Fitting a nanobody to a strand surface of proteasome assembly chaperone 4

A binder for an exposed stretch of beta strands has to solve two chemical problems at once: cover the nonpolar side chains, and avoid burying polar groups without a hydrogen-bond partner. This site on proteasome assembly chaperone 4, from Clupeocephala, posed both, with aliphatic and aromatic residues lying among serines, a threonine, a histidine and neighbouring loops. The binder was a nanobody (VHH). Every structure and every effect on binding described here was computed, not measured.

The target sequence: MNMENGACSGQSAVEAIGVHDFSEKLLEQVVHFHVMKLTGGFFLWVGASPVLSNLAVSMNSKFDSMPLSTLVLGDSSDTTPNSLAQRLTKKTKKQVFVSYNLPVTDSNLTLLVENRIRKEMELHPDKF

The starting nanobody: QVQLVESGGGLVQPGGSLRLSCAASGINLILFIVGWYRQAPGKQRELVARSLLDIFTSYADSVKGRFTISRDNDKSTVYLQMNSLKPEDTAVYYCNILNLLAVLQGGAESWGQGTQVTVSS

In silico complex, binder last:
Amino acid sequence: MNMENGACSGQSAVEAIGVHDFSEKLLEQVVHFHVMKLTGGFFLWVGASPVLSNLAVSMNSKFDSMPLSTLVLGDSSDTTPNSLAQRLTKKTKKQVFVSYNLPVTDSNLTLLVENRIRKEMELHPDKF
Amino acid sequence: QVQLVESGGGLVQPGGSLRLSCAASGINLILFIVGWYRQAPGKQRELVARSLLDIFTSYADSVKGRFTISRDNDKSTVYLQMNSLKPEDTAVYYCNILNLLAVLQGGAESWGQGTQVTVSS
Repeated sequence: MNMENGACSGQSAVEAIGVHDFSEKLLEQVVHFHVMKLTGGFFLWVGASPVLSNLAVSMNSKFDSMPLSTLVLGDSSDTTPNSLAQRLTKKTKKQVFVSYNLPVTDSNLTLLVENRIRKEMELHPDKF
Repeated sequence: QVQLVESGGGLVQPGGSLRLSCAASGINLILFIVGWYRQAPGKQRELVARSLLDIFTSYADSVKGRFTISRDNDKSTVYLQMNSLKPEDTAVYYCNILNLLAVLQGGAESWGQGTQVTVSS
């Protein structure tokens, strides 16, 4: 059951949210990326299956070269979603939400994931 | 302040089903994390199910395969379908919403007053 609008609601605020999906095989793992463009920011979900393990948010700080960030949900011992959100905010100057849903046992995978995100930002800057 | 009103709780036999509803005060929920928590007597409140952006969900291990969270963003309503209920599911169930755009500013979170679910023969 999804949000099918009626005849009177063809142009709602929901239509202002842009969606961009892509995937890539990184090492031996197919990684899916879901981007949702928001006013003044974007949401990024990364994973292999549609699980919601965590969510971090980051935004610029007036007083610190490193953006402010907090973990909205997930295990506080896992710093990957915070760190990725902060680096993307620093690059884009936008409020960034990150959900990172891949095993953290392979630091090479994490680096490849970030590089692939940065490549997509260069190819489709209007989607972020 | 968003007001949340839960409904649909009650007494049910083991193996039965209930559908909980949570009505929010006429706001669109697309940019909210929505969820259900429960608290049994003498225990800490625990997450049952959570939904983000109509796509991403997470469930407590004890309810996976039996419970399904859903929402209607335009009707400002969150649902929890509970199937194959067990006595261990007996608790007060609370609806929770979190405004993503206000999470760093404080005051982003709202809770309902809860609805009782009792599973007993």

Numbering is sequential along each chain and follows no antibody scheme. In the starting model, CDR2 lay against target H34, M36, F43, W45 and L52, while CDR3 covered target V57, M59, T70, V72 and F97. Binder I33 and R50 met target L73. Each trial was made on the running best, initially this design.

Trial 1 made the replacement L52Q in CDR2, where the leucine rested on target F43 and the target's own L52. Predicted binding was weaker. The variant could not be placed reliably, so its contacts were unknown, but a polar amide probably made a poor partner for these nonpolar side chains.

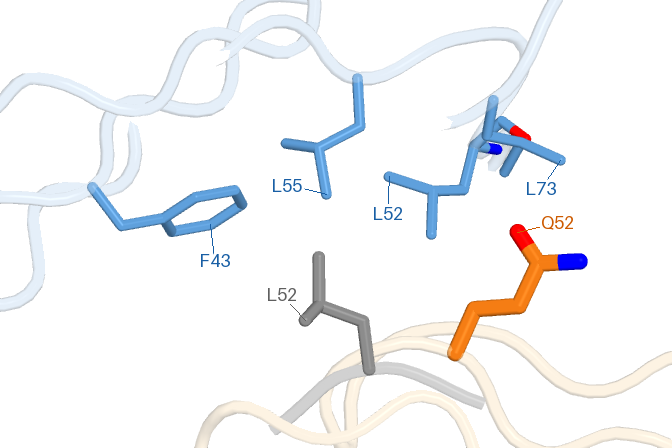
Binder L52Q beside target F43, L52, L55 and L73, with the old side chain in gray, the new one in orange and target residues in blue. These views use one predicted model apiece and draw its polar contacts as dashes; the text follows the consensus of the predictions, so the two can differ.

Trial 2 combined R50E/L53K in CDR2. The arginine had leaned on target L73, and the leucine on target M36 and F43. The pair was predicted to weaken binding, and no dependable pose emerged. Either the charge reversal or a lysine facing nonpolar surface could have been responsible.

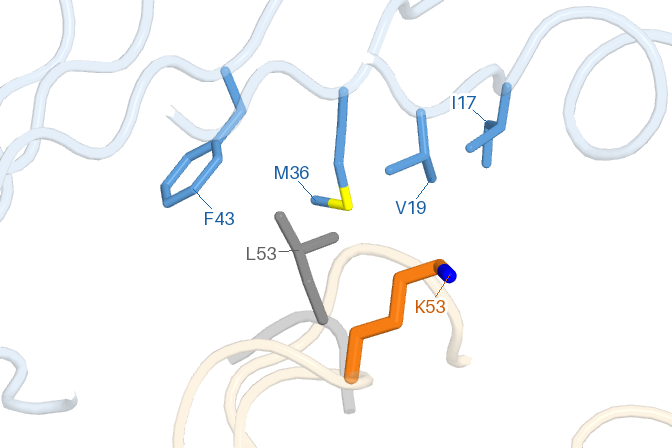
Binder L53K with target I17, V19, M36 and F43.

Trial 3, F56D, replaced a CDR2 ring nestled among target H34, F43, W45 and L52. It was predicted to be harmful. The binding geometry was uncertain, but a short carboxylate would presumably leave this largely aromatic patch uncovered and be costly to strip of water.

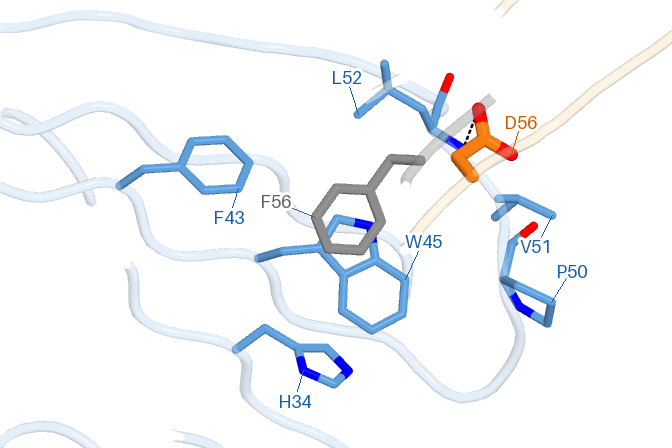
Binder F56D among target H34, F43, W45 and L52.

In trial 4, F56Y/L100R changed the same ring along with a CDR3 leucine that touched target F97. Predicted binding weakened, and the complex had no well-defined arrangement. Both replacements brought polar groups to hydrophobic contacts, a plausible cost that could not be assigned to either alone.

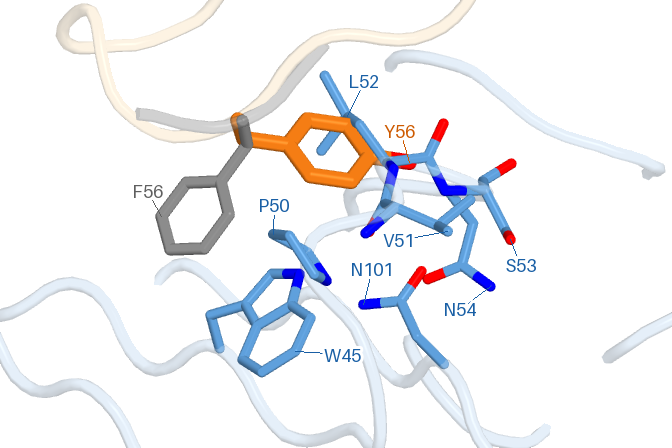
Binder F56Y, laid onto the earlier design's pose, near target W45, P50, V51 and L52.

Trial 5 introduced L52D at the CDR2 contact with target F43 and L52. This was predicted to weaken binding. There was no trustworthy pose to inspect, though the result agreed with the glutamine variant in suggesting a need for a nonpolar side chain.

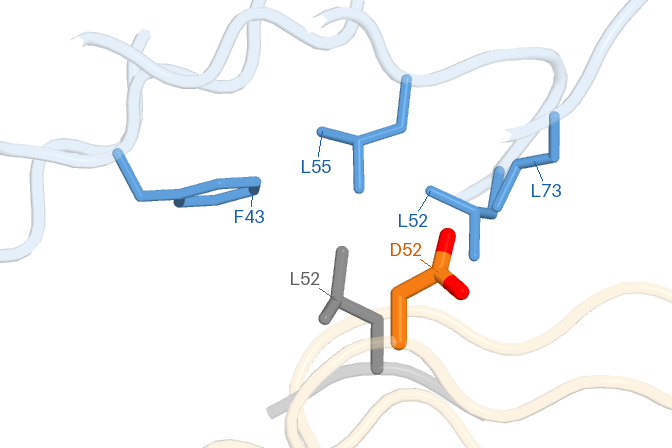
Binder L52D, superposed on the earlier pose, with target F43, L52, L55 and L73.

Trial 6 tested L100W, exchanging the CDR3 leucine on target F97 for an indole. The replacement was predicted to be harmful and left the nanobody's placement unresolved. Since tryptophan is largely hydrophobic too, the likelier trouble was its size or rigid shape.

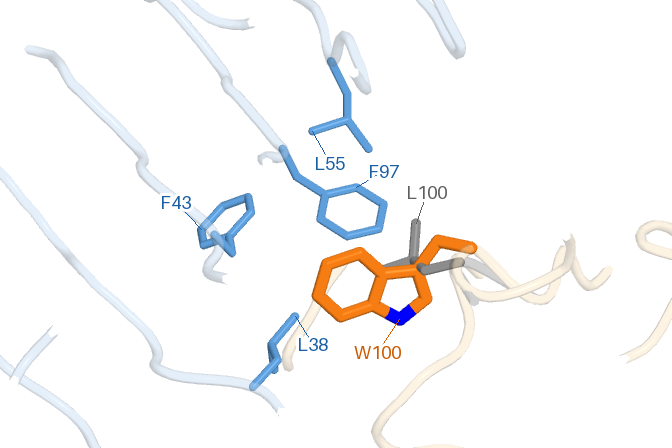
Binder L100W, overlaid on the earlier pose, with target L38, F43, L55 and F97.

Trial 7 put two tyrosines into CDR2 with L53Y/F56Y. The leucine had contacted target M36 and F43, and the phenylalanine the patch around target W45. Predicted binding was weaker, with no reliable model of the complex. F56Y was shared with trial 4, which cast suspicion on its added hydroxyl, although neither trial isolated it.

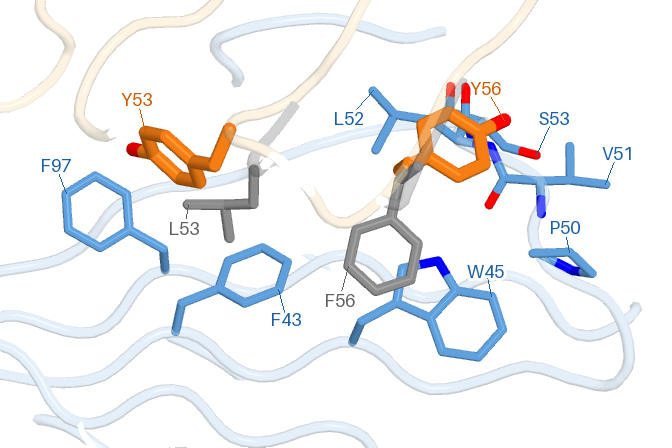
Binder L53Y/F56Y, laid onto the earlier pose, with target F43, W45, P50, L52 and F97.

Trial 8 made F56E, again at the ring that met target H34, F43, W45 and L52. Glutamate was predicted to weaken binding, and its contacts could not be established. Its extra methylene relative to aspartate was apparently no substitute for a broad, uncharged aromatic face.

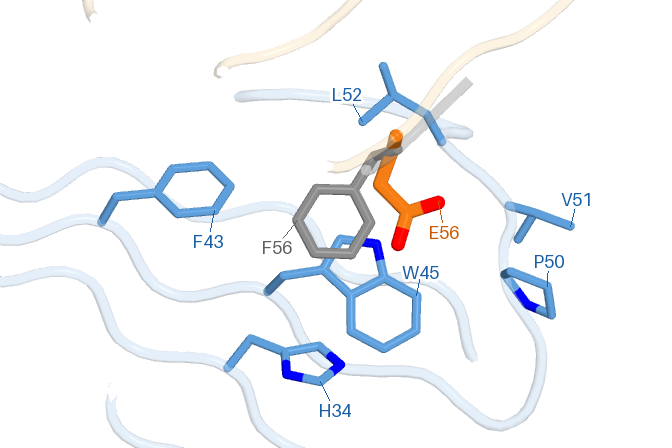
Binder F56E with target H34, F43, W45 and L52.

Trial 9 paired D54T/S58T in CDR2. The aspartate had no persistent partner, and the serine only grazed target L52. Together they were predicted to be harmless but no improvement, so neither was kept. Binder T54 still lacked a steady contact, T58 hydrogen-bonded to the backbone of target L52, and binder L53 lost its packing on target F43. The gain and loss may have offset each other.

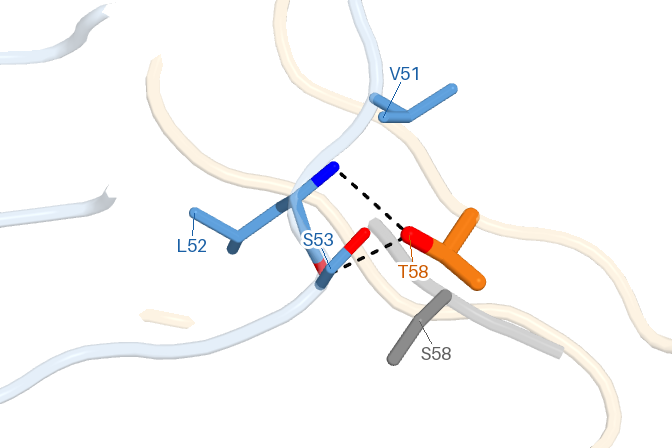
Binder S58T beside target V51, L52 and S53.

Trial 10, I33M, altered a CDR1 residue that sat against target L73. Predicted binding was about the same, and the starting design remained the running best. The pose shifted: the methionine merely brushed target V72, while binder L31 reached target L38 and binder L104 reached target S58. Packing seemed to have been redistributed without net benefit.

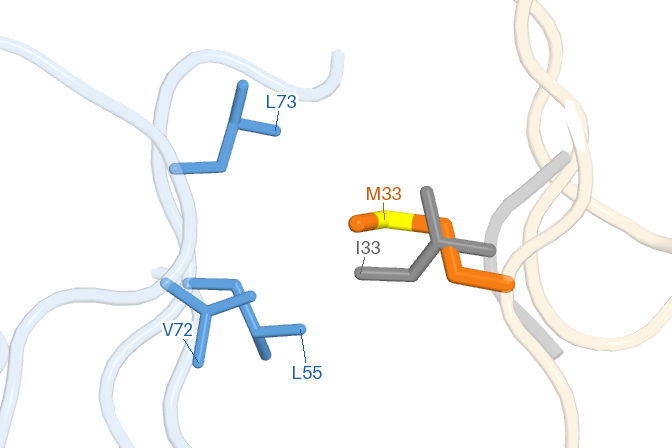
Binder I33M with target L55, V72 and L73.

Trial 11 made L104F in CDR3, where the leucine lay across target V57, M59 and T70. It was predicted to strengthen binding and became the running best. The ring kept those partners and extended to target L68 and S69, and binder L100 gained a contact with target L55. A larger, flatter side chain probably covered these strands more completely.

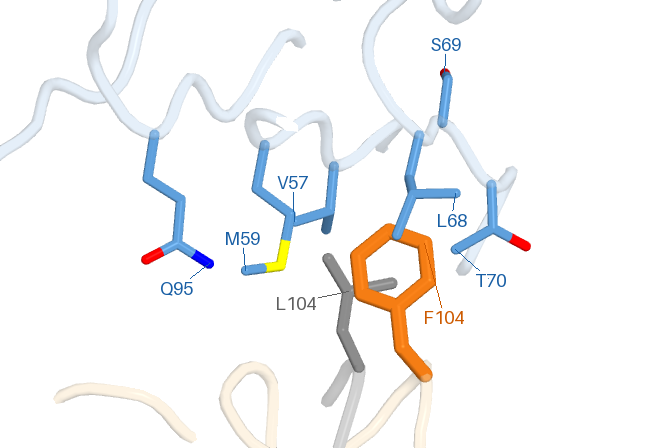
Binder L104F against target V57, M59, L68, S69 and T70.

With F104 in place, trial 12 tested I55P at a CDR2 residue in glancing contact with target M36. Predicted binding hardly changed, and the replacement was not retained. Both the proline and binder F56 packed against target P50, and binder S58 hydrogen-bonded to the backbone of target L52. The contacts did not explain the lack of benefit.

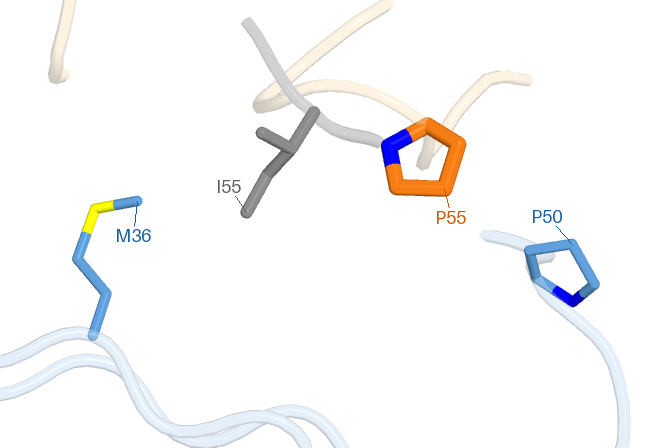
Binder I55P with target M36 and P50.

Trial 13, T57H, changed a CDR2 residue that had no lasting target contact in the running best. It was predicted to be harmless, without any gain, and was left behind. The histidine only skimmed target P50, probably too lightly to matter.

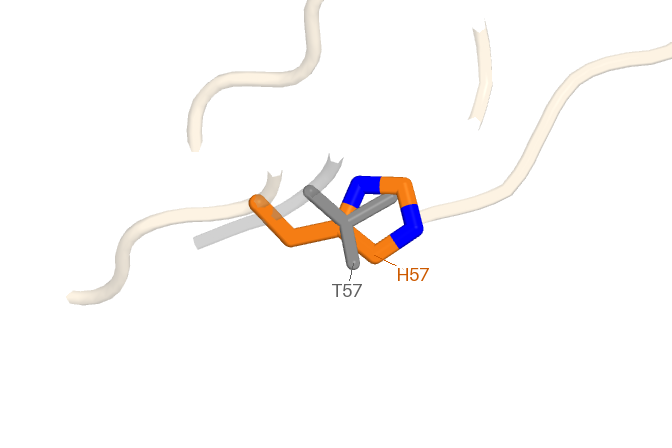
Binder T57H, with no target residue close enough to be drawn.

Trial 14 made I30F in CDR1, where the isoleucine had no consistent contact with the target. Predicted binding was stronger, and the running best now carried I30F/L104F. The phenylalanine lay against target loop residues V14, E15 and A16 and strand residue M36. Its longer reach apparently turned an idle position into additional interface.

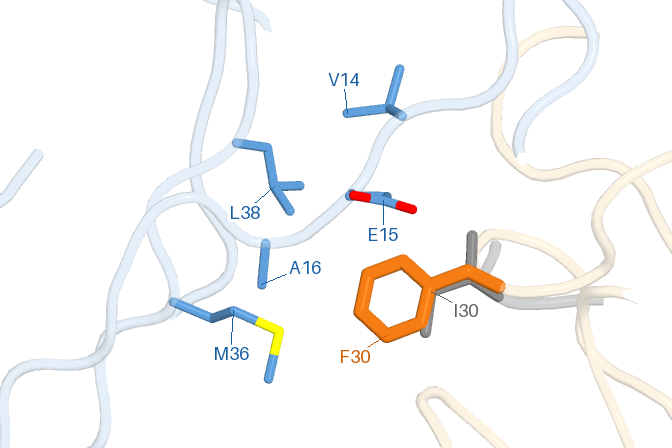
Binder I30F with target V14, E15, A16, M36 and L38.

Trial 15 tested L101M at a CDR3 leucine that lightly touched target Q95 and F97. Predicted binding stayed about level, so the leucine remained. Methionine settled against target Q95, and exchanging faint contacts for a flexible one with a polar residue presumably offered little.

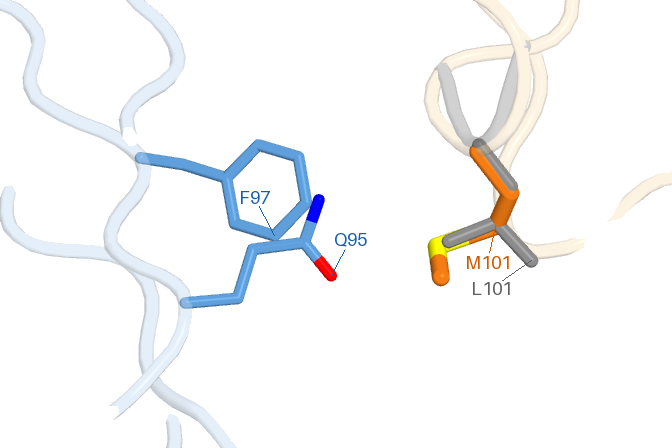
Binder L101M near target Q95 and F97, with the old binder laid onto the new pose.

Trial 16 combined I33L/F104Y. The CDR1 isoleucine had touched target L73, and the CDR3 ring had spanned target V57, S58, M59, L68, S69 and T70. The pair was predicted to weaken binding greatly. In a shifted pose, binder L33 still met target L73, and binder F56 gained contact with target H34. The tyrosine hydrogen-bonded to target T70 and the backbone of target V57, but no longer packed on target S58, L68 or S69. The new bonds may not have repaid the lost packing and the cost of desolvating a hydroxyl, though altered branching at binder position 33 could also have contributed.

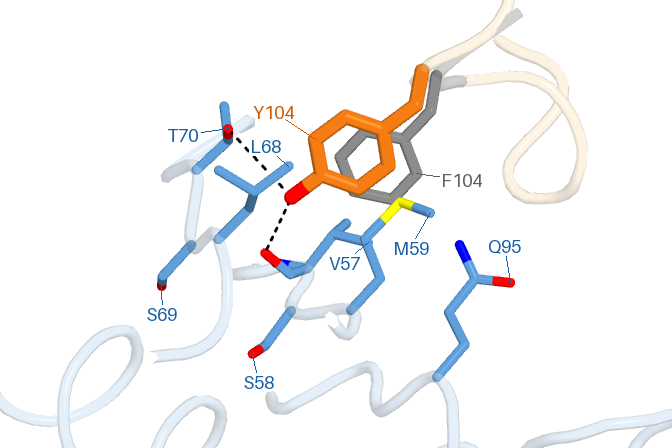
Binder F104Y with target V57, S58, M59, L68, S69 and T70.

Trial 17 repeated L52D, now on the I30F/L104F background, where the binder's leucine contacted target L52 and L55. Predicted binding was far weaker, and no convincing pose was found. The added phenylalanines apparently could not compensate for a charge at this hydrophobic contact.

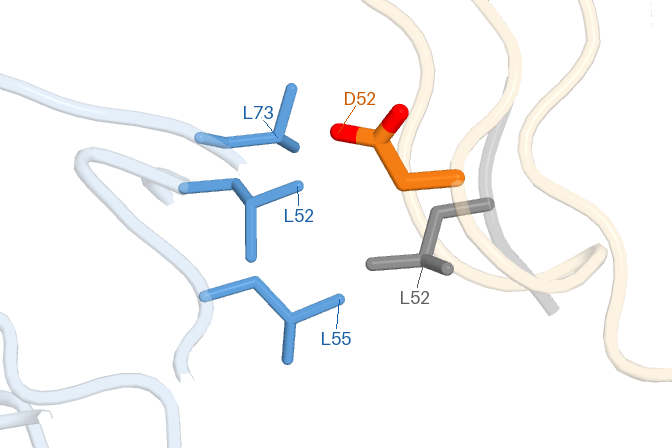
Binder L52D, superposed on the earlier pose, with target L52, L55 and L73.

Trial 18 brought together L53Y/I55P in CDR2. The leucine had rested on target M36 and F43, while the isoleucine just reached target M36. The combination was predicted to strengthen binding greatly and became the running best. The tyrosine kept the leucine's partners and added both packing and a hydrogen bond with target H34, and the proline met target P50. Binder I33 gained target L55, binder F56 gained target H34, and binder S58 bonded to the backbone of target L52. In exchange, binder L52 lost target L52 and L55, and binder V103 lost target V57.

I55P alone had been neutral on an earlier background, which pointed toward the tyrosine, or toward a proline-stiffened loop that positioned it well. L53Y was never tested alone, however, and predicted binding had been weaker when it accompanied F56Y, so the credit belonged to the pair.

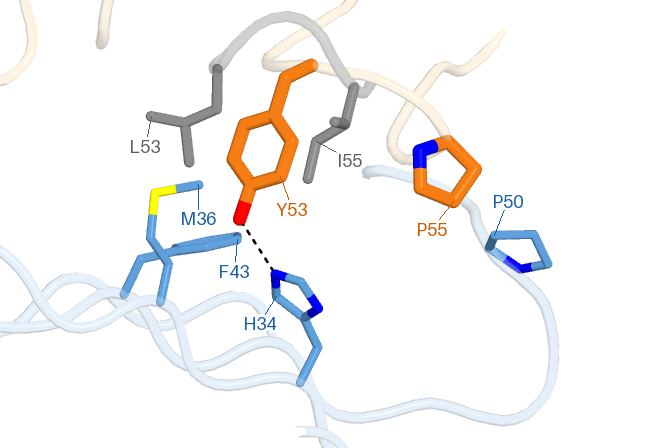
Binder L53Y/I55P with target H34, M36, F43 and P50.

The overall best design carried I30F/L53Y/I55P/L104F. Its interface was modelled with confidence, and its predicted binding was far stronger than that of the starting nanobody.

The final sequence: QVQLVESGGGLVQPGGSLRLSCAASGINLFLFIVGWYRQAPGKQRELVARSLYDPFTSYADSVKGRFTISRDNDKSTVYLQMNSLKPEDTAVYYCNILNLLAVFQGGAESWGQGTQVTVSS

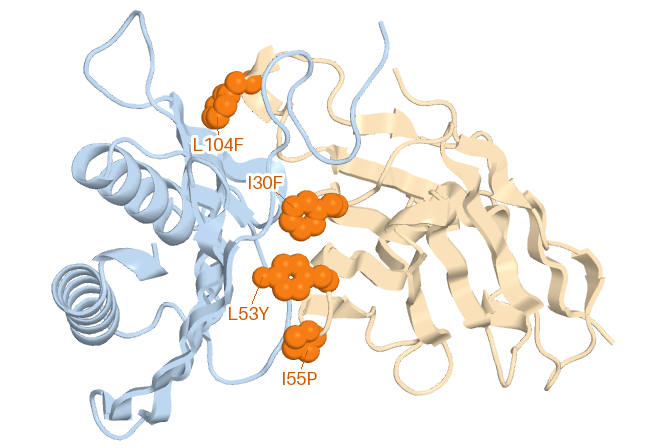
The whole final complex, with the target in pale blue, the binder in pale orange and the side chains that differ from the start as orange spheres.

The predictions favored a mostly hydrophobic binder surface, extended by well-placed rings. In CDR2 that meant leucine at 52 against target F43, phenylalanine at 56 against target H34, F43 and W45, and tyrosine at 53 paired with proline at 55, reaching target H34 and P50 respectively. In CDR1, phenylalanine at 30 covered target E15, A16, M36 and L38 in the final model. In CDR3, leucine at 100 suited target L55 and F97, and phenylalanine at 104 spread over the strands bearing target V57 and T70. Hydrogen bonds accompanied this packing, from binder Y53 to target H34 and from binder R50 and S58 to the loop backbone around target L52.

The predictions disfavored polar or acidic residues at binder position 52, acids at 56 and tryptophan at 100. R50E/L53K, I33L/F104Y and both pairs containing F56Y were also predicted to be harmful, though their members were not separated. The replacements tried at binder positions 54, 57, 58 and 101 made little difference. An extra hydrogen bond was no guarantee of stronger predicted binding, and the favored designs were those that laid an aromatic ring onto additional target surface while keeping the central contacts nonpolar.